Substitutions in a nanobody designed against a bacterial HTH HARE-type domain-containing protein

Target sequence: MENQQEIILKTLEILLEIQLSSVKKALGKDVSKSNIIRRKSVKRKSMIEYCVQILTGEQGPLHVDKLVNILEERFGRVTDRDPLSSALAKKAKQGLLVRRVSPAMFEILS

Starting nanobody, numbered sequentially rather than by an antibody scheme: QVQLVESGGGSVQPGESLRLSCQASGRVGRIDVMAWYRQAPGKQRELVARISYNGYTKYGDSAWGRFTISRDNTRNTVYLQMTSLNVEDTAVYYCNGLIPLGVESDEVDEYWGRGTQVTVSS

All structures and effects on binding were computed rather than measured, and they may be mistaken.

Step 1. The starting design, serving as the current lead, received Val33Pro in CDR1 and Ser52His in CDR2. Val33 had rested against target Gly76, and Ser52 had hydrogen-bonded to target Glu72. The pair was expected to reduce affinity. Both new residues only grazed the target, and the nanobody moved, losing the salt bridge from its Asp32 to target Arg44. Histidine may have been too bulky to replace the small hydroxyl beside Glu72.

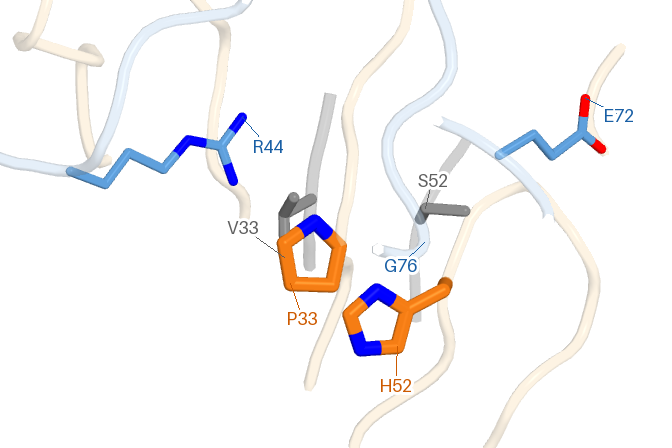
Ser52His and Val33Pro near target Arg44, Glu72 and Gly76, with old side chains gray, new ones orange and target residues blue. Each close-up shows one of several predicted models, with close polar atoms joined by dashes; the text counts only contacts that most of the models share.

Step 2. Glu107Trp and Tyr111Trp changed CDR3 residues that had lain against target Lys43 and Arg39, respectively. Affinity was expected to fall. Trp107 spread across target Ser41, Val42 and Lys43, and Trp111 reached target Ile37, but the nanobody settled differently and lost the hydrogen bond from its Tyr53 backbone to target Glu72. The extra aromatic surface apparently did not repay the disturbance elsewhere.

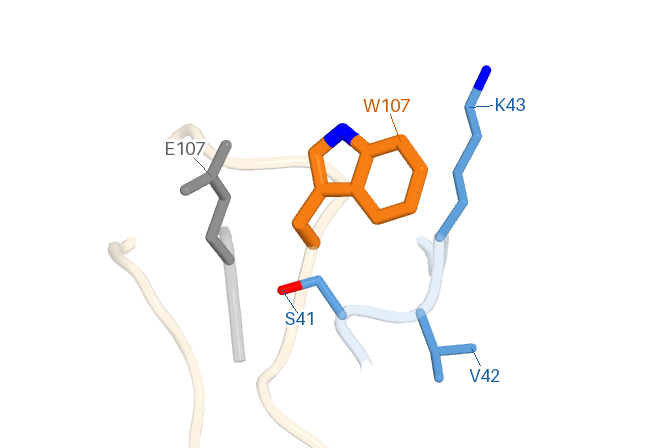
Glu107Trp beside target Ser41, Val42 and Lys43, with the old binder overlaid on the new pose.

Step 3. Lys58Arg, Ser105Lys and Asp109Tyr were made together. Lys58 in CDR2 had brushed target Glu73 and Arg74. In CDR3, the Ser105 backbone had bonded to target Arg77, while Asp109 had paired with target Arg39 and hydrogen-bonded to Ser41. The expected result was a large reduction in affinity. No reliable complex emerged, leaving the cause open, though adding positive charge near so basic a stretch of target may have hurt.

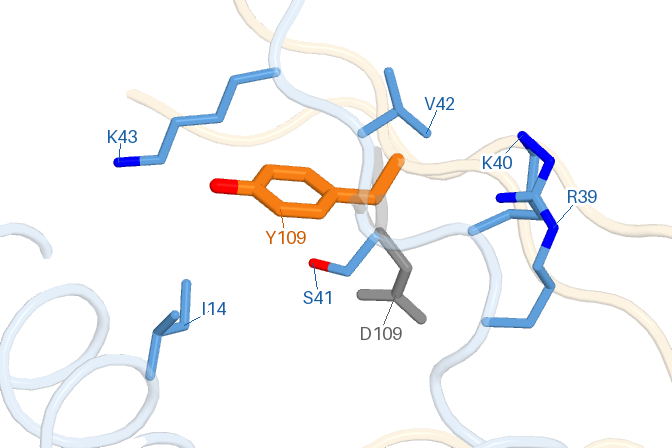
Asp109Tyr with target Ile14 and the segment from Arg39 to Lys43.

Step 4. Next came Ser52Asn, Glu107Leu and Val108Tyr. Ser52 had bonded to target Glu72, and Glu107 had touched target Lys43. Val108 had paired backbones with target Val42, its side chain lying against that valine and Arg44. These substitutions were expected to reduce affinity sharply. The binding mode became uncertain; a tyrosine crowding the valine's place was one possible reason.

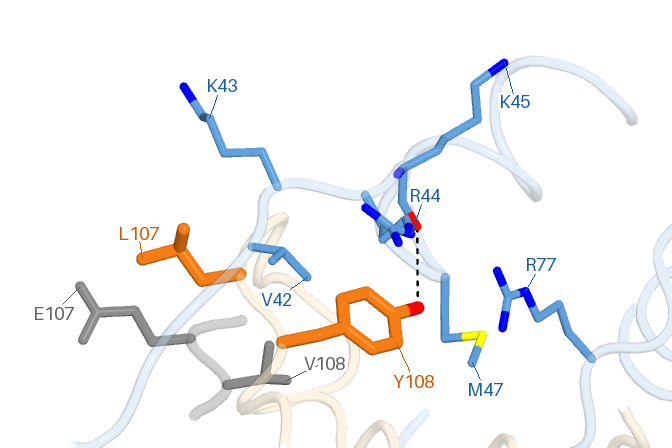
Val108Tyr and Glu107Leu near target Val42, Lys43, Arg44 and Arg77.

Step 5. Tyr56Phe removed a hydroxyl from the CDR2 ring lying on target Glu72 and Glu73. Asp106Pro replaced a CDR3 residue that had salt-bridged target Arg77, touched Lys43 and Ser46, and bonded backbone to backbone with Arg44. Lower affinity was expected. Phe56 kept the ring's contacts and Pro106 kept the backbone bond, but the salt bridge disappeared and the nanobody repositioned. Proline, stiff and uncharged, seemed the likelier cause.

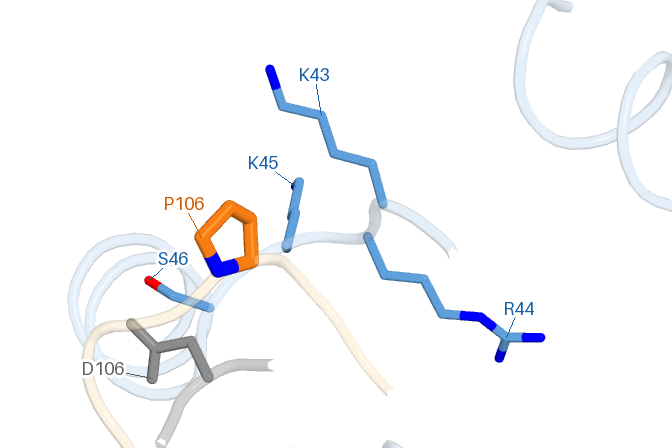
Asp106Pro beside target Lys43 to Ser46, with the old binder overlaid on the new pose.

Step 6. Asp106Glu lengthened the acid paired with target Arg77, and Glu110Trp replaced a CDR3 residue whose backbone had bonded to target Lys40. A steep drop in affinity was expected. The nanobody could not be placed with confidence. Keeping the negative charge at 106 was not enough to protect this pair, but the two effects could not be separated.

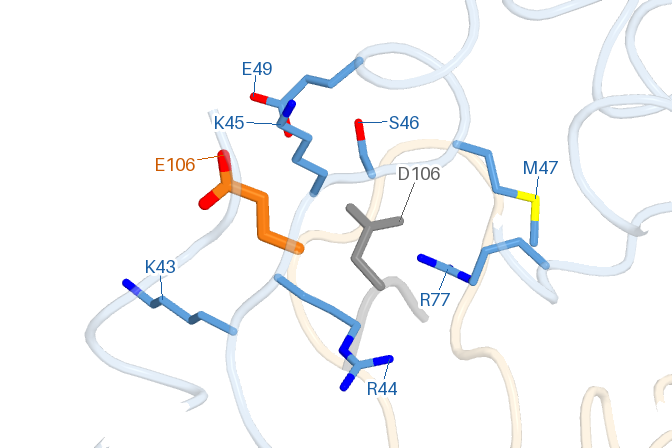
Asp106Glu among target Lys43 to Met47, Glu49 and Arg77.

Step 7. Asp106Tyr removed that same partner of target Arg77, while Val108Asp put an acid where valine had lain against target Val42 and Arg44. This combination was expected to reduce affinity. Its modelled arrangement was too doubtful to read contacts from. Aspartate favors extended strands less than valine does, so it may have loosened the backbone pairing with the target.

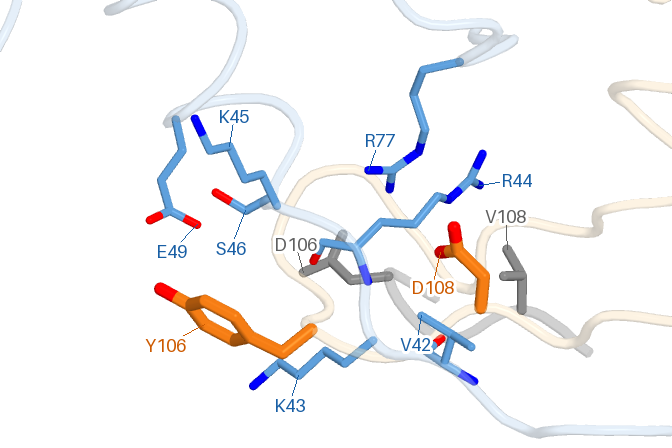
Asp106Tyr and Val108Asp on the earlier pose, near target Val42, Arg44 and Arg77.

Step 8. Asn54Arg and Tyr56Phe both lay in CDR2. Asn54 had bonded to target Glu72 through backbone and side chain, and Tyr56 had covered target Glu72 and Glu73. Together they were expected to enhance affinity, and the variant became the current lead. Arg54 kept the backbone bond, salt-bridged target Glu72 and Asp80, and reached the backbone of Thr79. Phe56 also touched target Asn69, and binder Arg30 gained a salt bridge to target Asp80. A long cation plausibly suited this acidic patch, although its effect was not isolated.

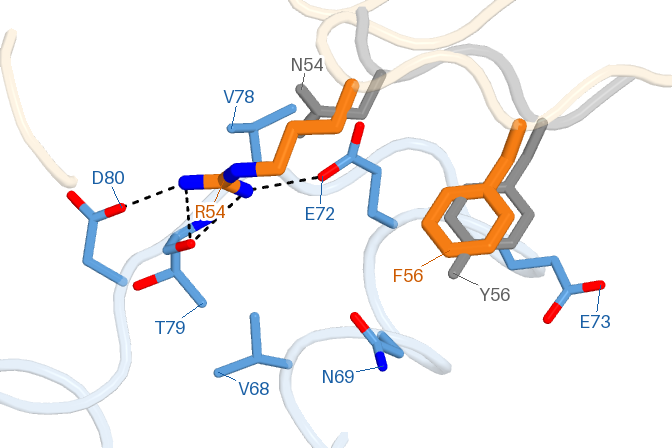
Asn54Arg and Tyr56Phe with target Asn69, Glu72, Glu73, Thr79 and Asp80.

Step 9. Arg30Lys, Ser52Asn and Arg54Ile altered the CDR1 and CDR2 residues facing that patch. Arg30 had touched target Val78 and paired with Asp80, Ser52 had bonded to target Glu72, and Arg54 had bridged both acids. Affinity was expected to suffer badly. No trustworthy complex was obtained. Isoleucine could form none of the arginine's salt bridges, and Ser52Asn had also featured in step 4, so either may have contributed.

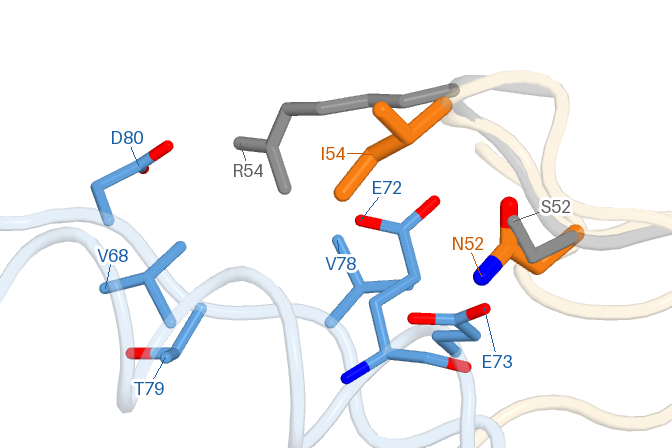
Arg54Ile and Ser52Asn on the earlier pose, near target Glu72, Val78 and Asp80.

Step 10. Glu104Asp and Asp106Tyr were combined in CDR3. Glu104 had hydrogen-bonded to target Thr79 and touched Pro83, while Asp106 still paired with target Arg77. The variant was expected to have much lower affinity. Its position on the target was unresolved. The shorter acid may have fallen short of Thr79 just as tyrosine gave up the charge pair.

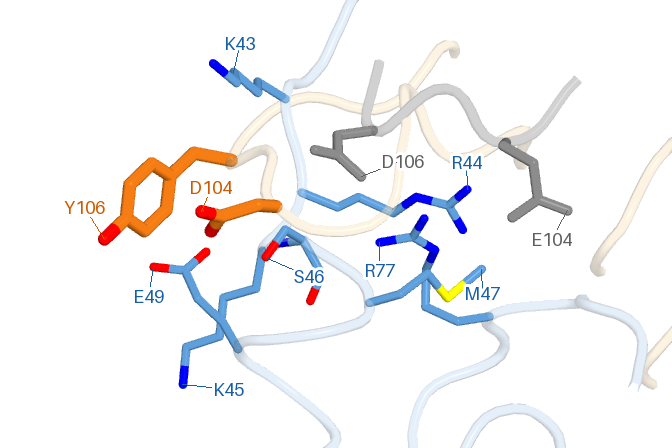
Asp106Tyr and Glu104Asp on the earlier pose, near target Arg44, Ser46 and Arg77.

Step 11. Arg54His and Asp106Pro replaced the residues salt-bridged to target Glu72 and Asp80 on one side and target Arg77 on the other. A marked loss of affinity was expected. The modelling gave no dependable arrangement. Histidine is shorter than arginine and mostly neutral, so the pair probably removed electrostatic support from two loops at once.

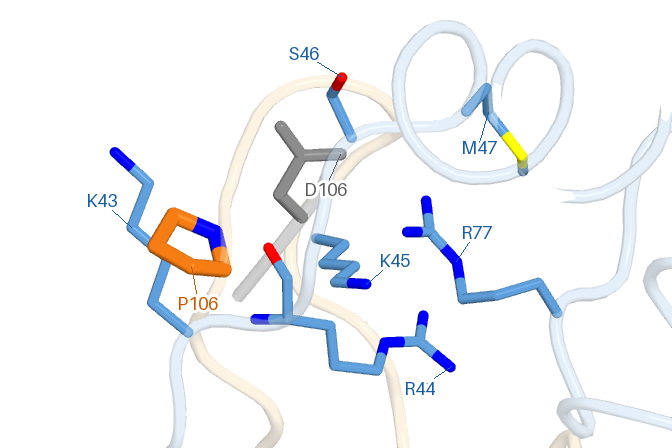
Asp106Pro on the earlier pose, near target Lys43 to Met47 and Arg77.

Step 12. Arg50Asn shortened a CDR2 side chain that had bonded to the backbone of target Glu73. Asp109Thr neutralized the residue engaging target Arg39 and Ser41. Here the expectation was a strong reduction in affinity. With the complex poorly defined, contacts offered no explanation, and neither substitution could be singled out.

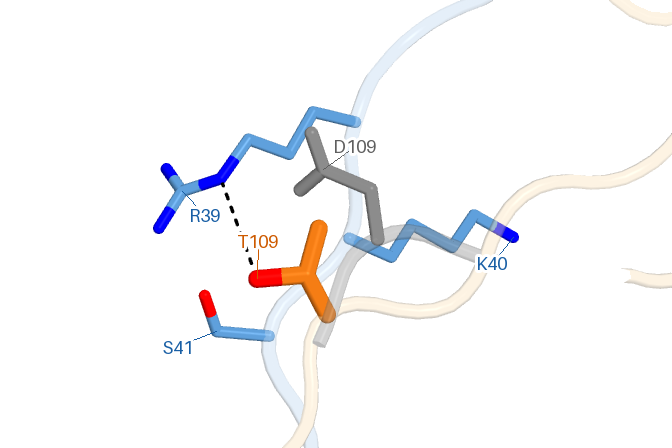
Asp109Thr beside target Arg39, Lys40 and Ser41.

Step 13. Asp32Ser, Asp106Arg and Asp109Ile removed acids that had salt-bridged target Arg44, Arg77 and Arg39, respectively. The set was expected to enhance affinity and was carried forward as the current lead. In a rearranged complex, Ser32 bonded to the backbone of target Gly76 and Val78. Arg106 kept the backbone bond to target Arg44 and found a new partner in Glu49, while Ile109 lay against target Ile14 and Ser41. Binder Pro100 and Val103 gained contacts with target Met47, although binder Arg54 lost target Asp80. The original charge pairs were thus replaceable, perhaps because this combination let CDR3 seat differently.

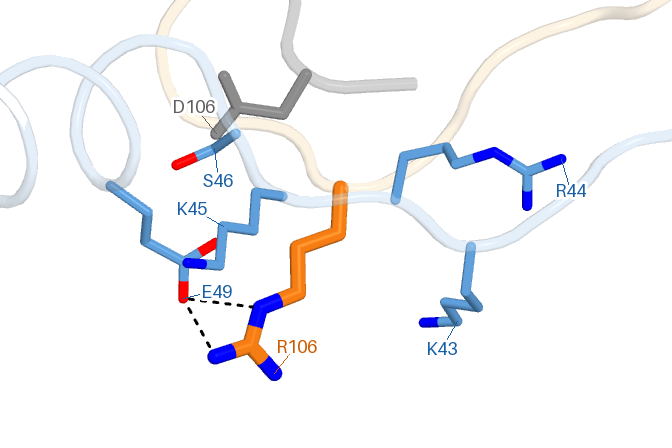
Asp106Arg near target Arg44 and Glu49, with the old binder overlaid on the new pose.

Step 14. Val33Tyr and Val103Tyr enlarged two valines. Val33 had touched target Gly76. Val103, in CDR3, had bonded to the backbone of target Met47 and Ile48 and nestled among Met47, Thr79, Pro83 and Leu84. Affinity was expected to decline substantially. Yet both tyrosines kept those contacts, and Tyr103 added target Ala87 and a hydrogen bond to Thr79. Binder Pro100 lost target Met47 and binder Glu104 traded target Ala87 for Lys91, hinting at crowding, but the contacts did not explain so large an effect.

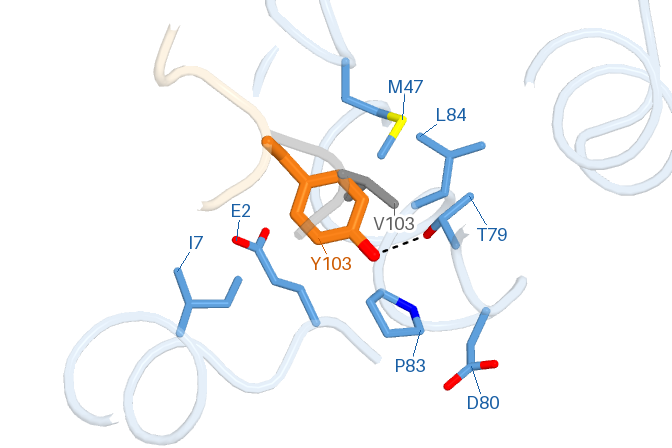
Val103Tyr among target Met47, Thr79, Pro83 and Leu84.

Step 15. Val103Ile added a carbon in the site between target Met47 and Leu84, and Arg106Trp replaced the partner of target Glu49. These changes were expected to reduce affinity greatly. No convincing binding mode remained. Tryptophan could not supply the salt bridge, and even isoleucine may have been a tight fit at 103.

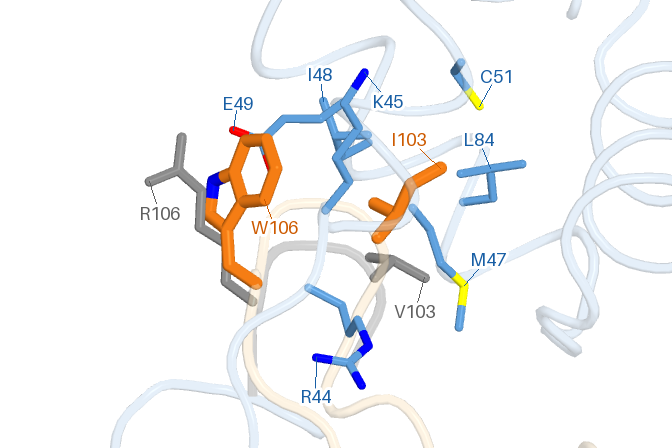
Arg106Trp and Val103Ile on the earlier pose, near target Met47, Glu49 and Leu84.

Step 16. Val103His put a polar ring in that same largely nonpolar site, and Tyr111Glu replaced the CDR3 ring lying against target Arg39. Far weaker affinity was expected. The docking was uncertain. Histidine may have fitted poorly, and any attraction between glutamate and Arg39 evidently did not rescue the pair.

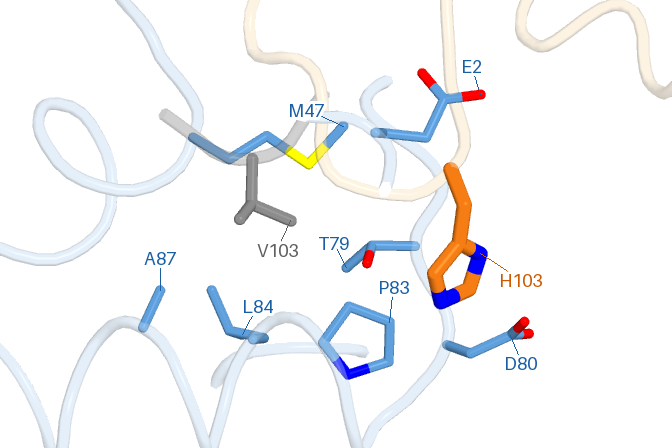
Val103His on the earlier pose, near target Met47, Thr79, Pro83 and Leu84.

Step 17. Val103Tyr, at the site beside target Met47, was now paired with Glu110Tyr. Glu110 had held target Lys40 through both a backbone bond and a salt bridge. The outcome was an expected reduction in affinity. Tyr110 kept the backbone bond and touched target Val42, but lost the charge pair. Tyr103 behaved as in step 14, and binder Pro100 again lost target Met47, suggesting that the larger ring displaced its neighbors.

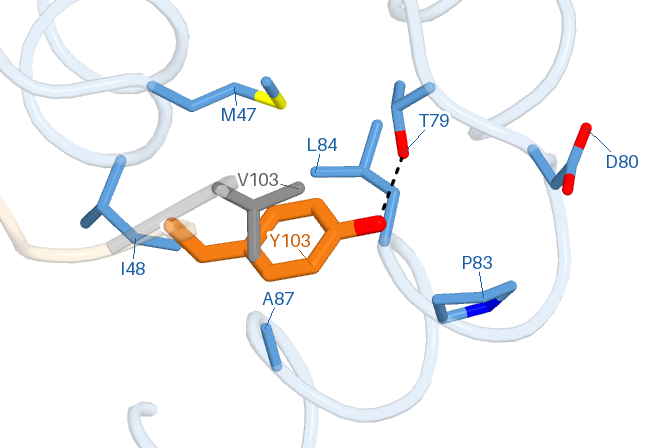
Val103Tyr with target Met47, Ile48, Thr79, Pro83, Leu84 and Ala87.

Step 18. Phe56Tyr restored the hydroxyl on the ring covering target Glu72 and Glu73. Pro100Asp changed a CDR3 residue resting on target Met47 and Arg77. The pair was expected to enhance affinity and became the current lead. Tyr56 touched the same residues as before. Asp100 kept proline's contacts while adding a salt bridge to target Arg77 and a hydrogen bond to the Val78 backbone, though binder Ser32 lost its hydrogen bonds to the target. Giving Arg77 an acidic partner again was the likeliest reason, but it was not tested alone.

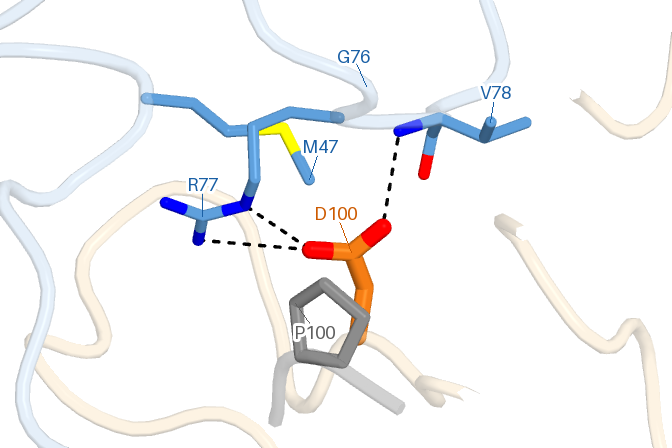
Pro100Asp with target Met47, Gly76, Arg77 and Val78.

The design from step 18 was the best overall, with a confidently modelled interface and an expected affinity far above that of the start. It carried Asp32Ser, Asn54Arg, Pro100Asp, Asp106Arg and Asp109Ile.

Final sequence: QVQLVESGGGSVQPGESLRLSCQASGRVGRISVMAWYRQAPGKQRELVARISYRGYTKYGDSAWGRFTISRDNTRNTVYLQMTSLNVEDTAVYYCNGLIDLGVESREVIEYWGRGTQVTVSS

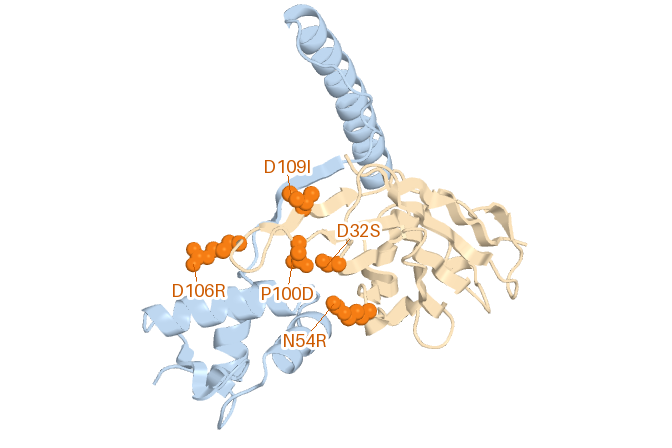
The final complex, with the target pale blue, the binder pale orange and side chains that differ from the start as orange spheres.

The predictions favored a binder that ran its backbone along the target's strand and adjoining loop. Binder residues 112, 110, 108 and 106 paired with target Arg38, Lys40, Val42 and Arg44, and Val103 continued the pairing at target Met47 and Ile48. The preferred side chains were a compact valine at 103, another at 108, isoleucine at 109 and tyrosine at 111 against target Arg39.

Charge was favored where it met a specific partner: binder Asp100 with target Arg77, Arg106 with target Glu49, Glu110 with target Lys40, and Arg30 with target Asp80. Target Glu72 anchored CDR2, taking a small hydroxyl at 52, arginine at 54 and either aromatic ring tried at 56. Small residues at binder 32 and 33 lay against target Val78 and Gly76.

The predictions disfavored variants that enlarged Ser52 or Val103, replaced Arg54, or placed proline or an aromatic ring at 106, and extra contacts from bulky rings were no guarantee of a gain. Because every step combined substitutions, these preferences for single positions remained inferences.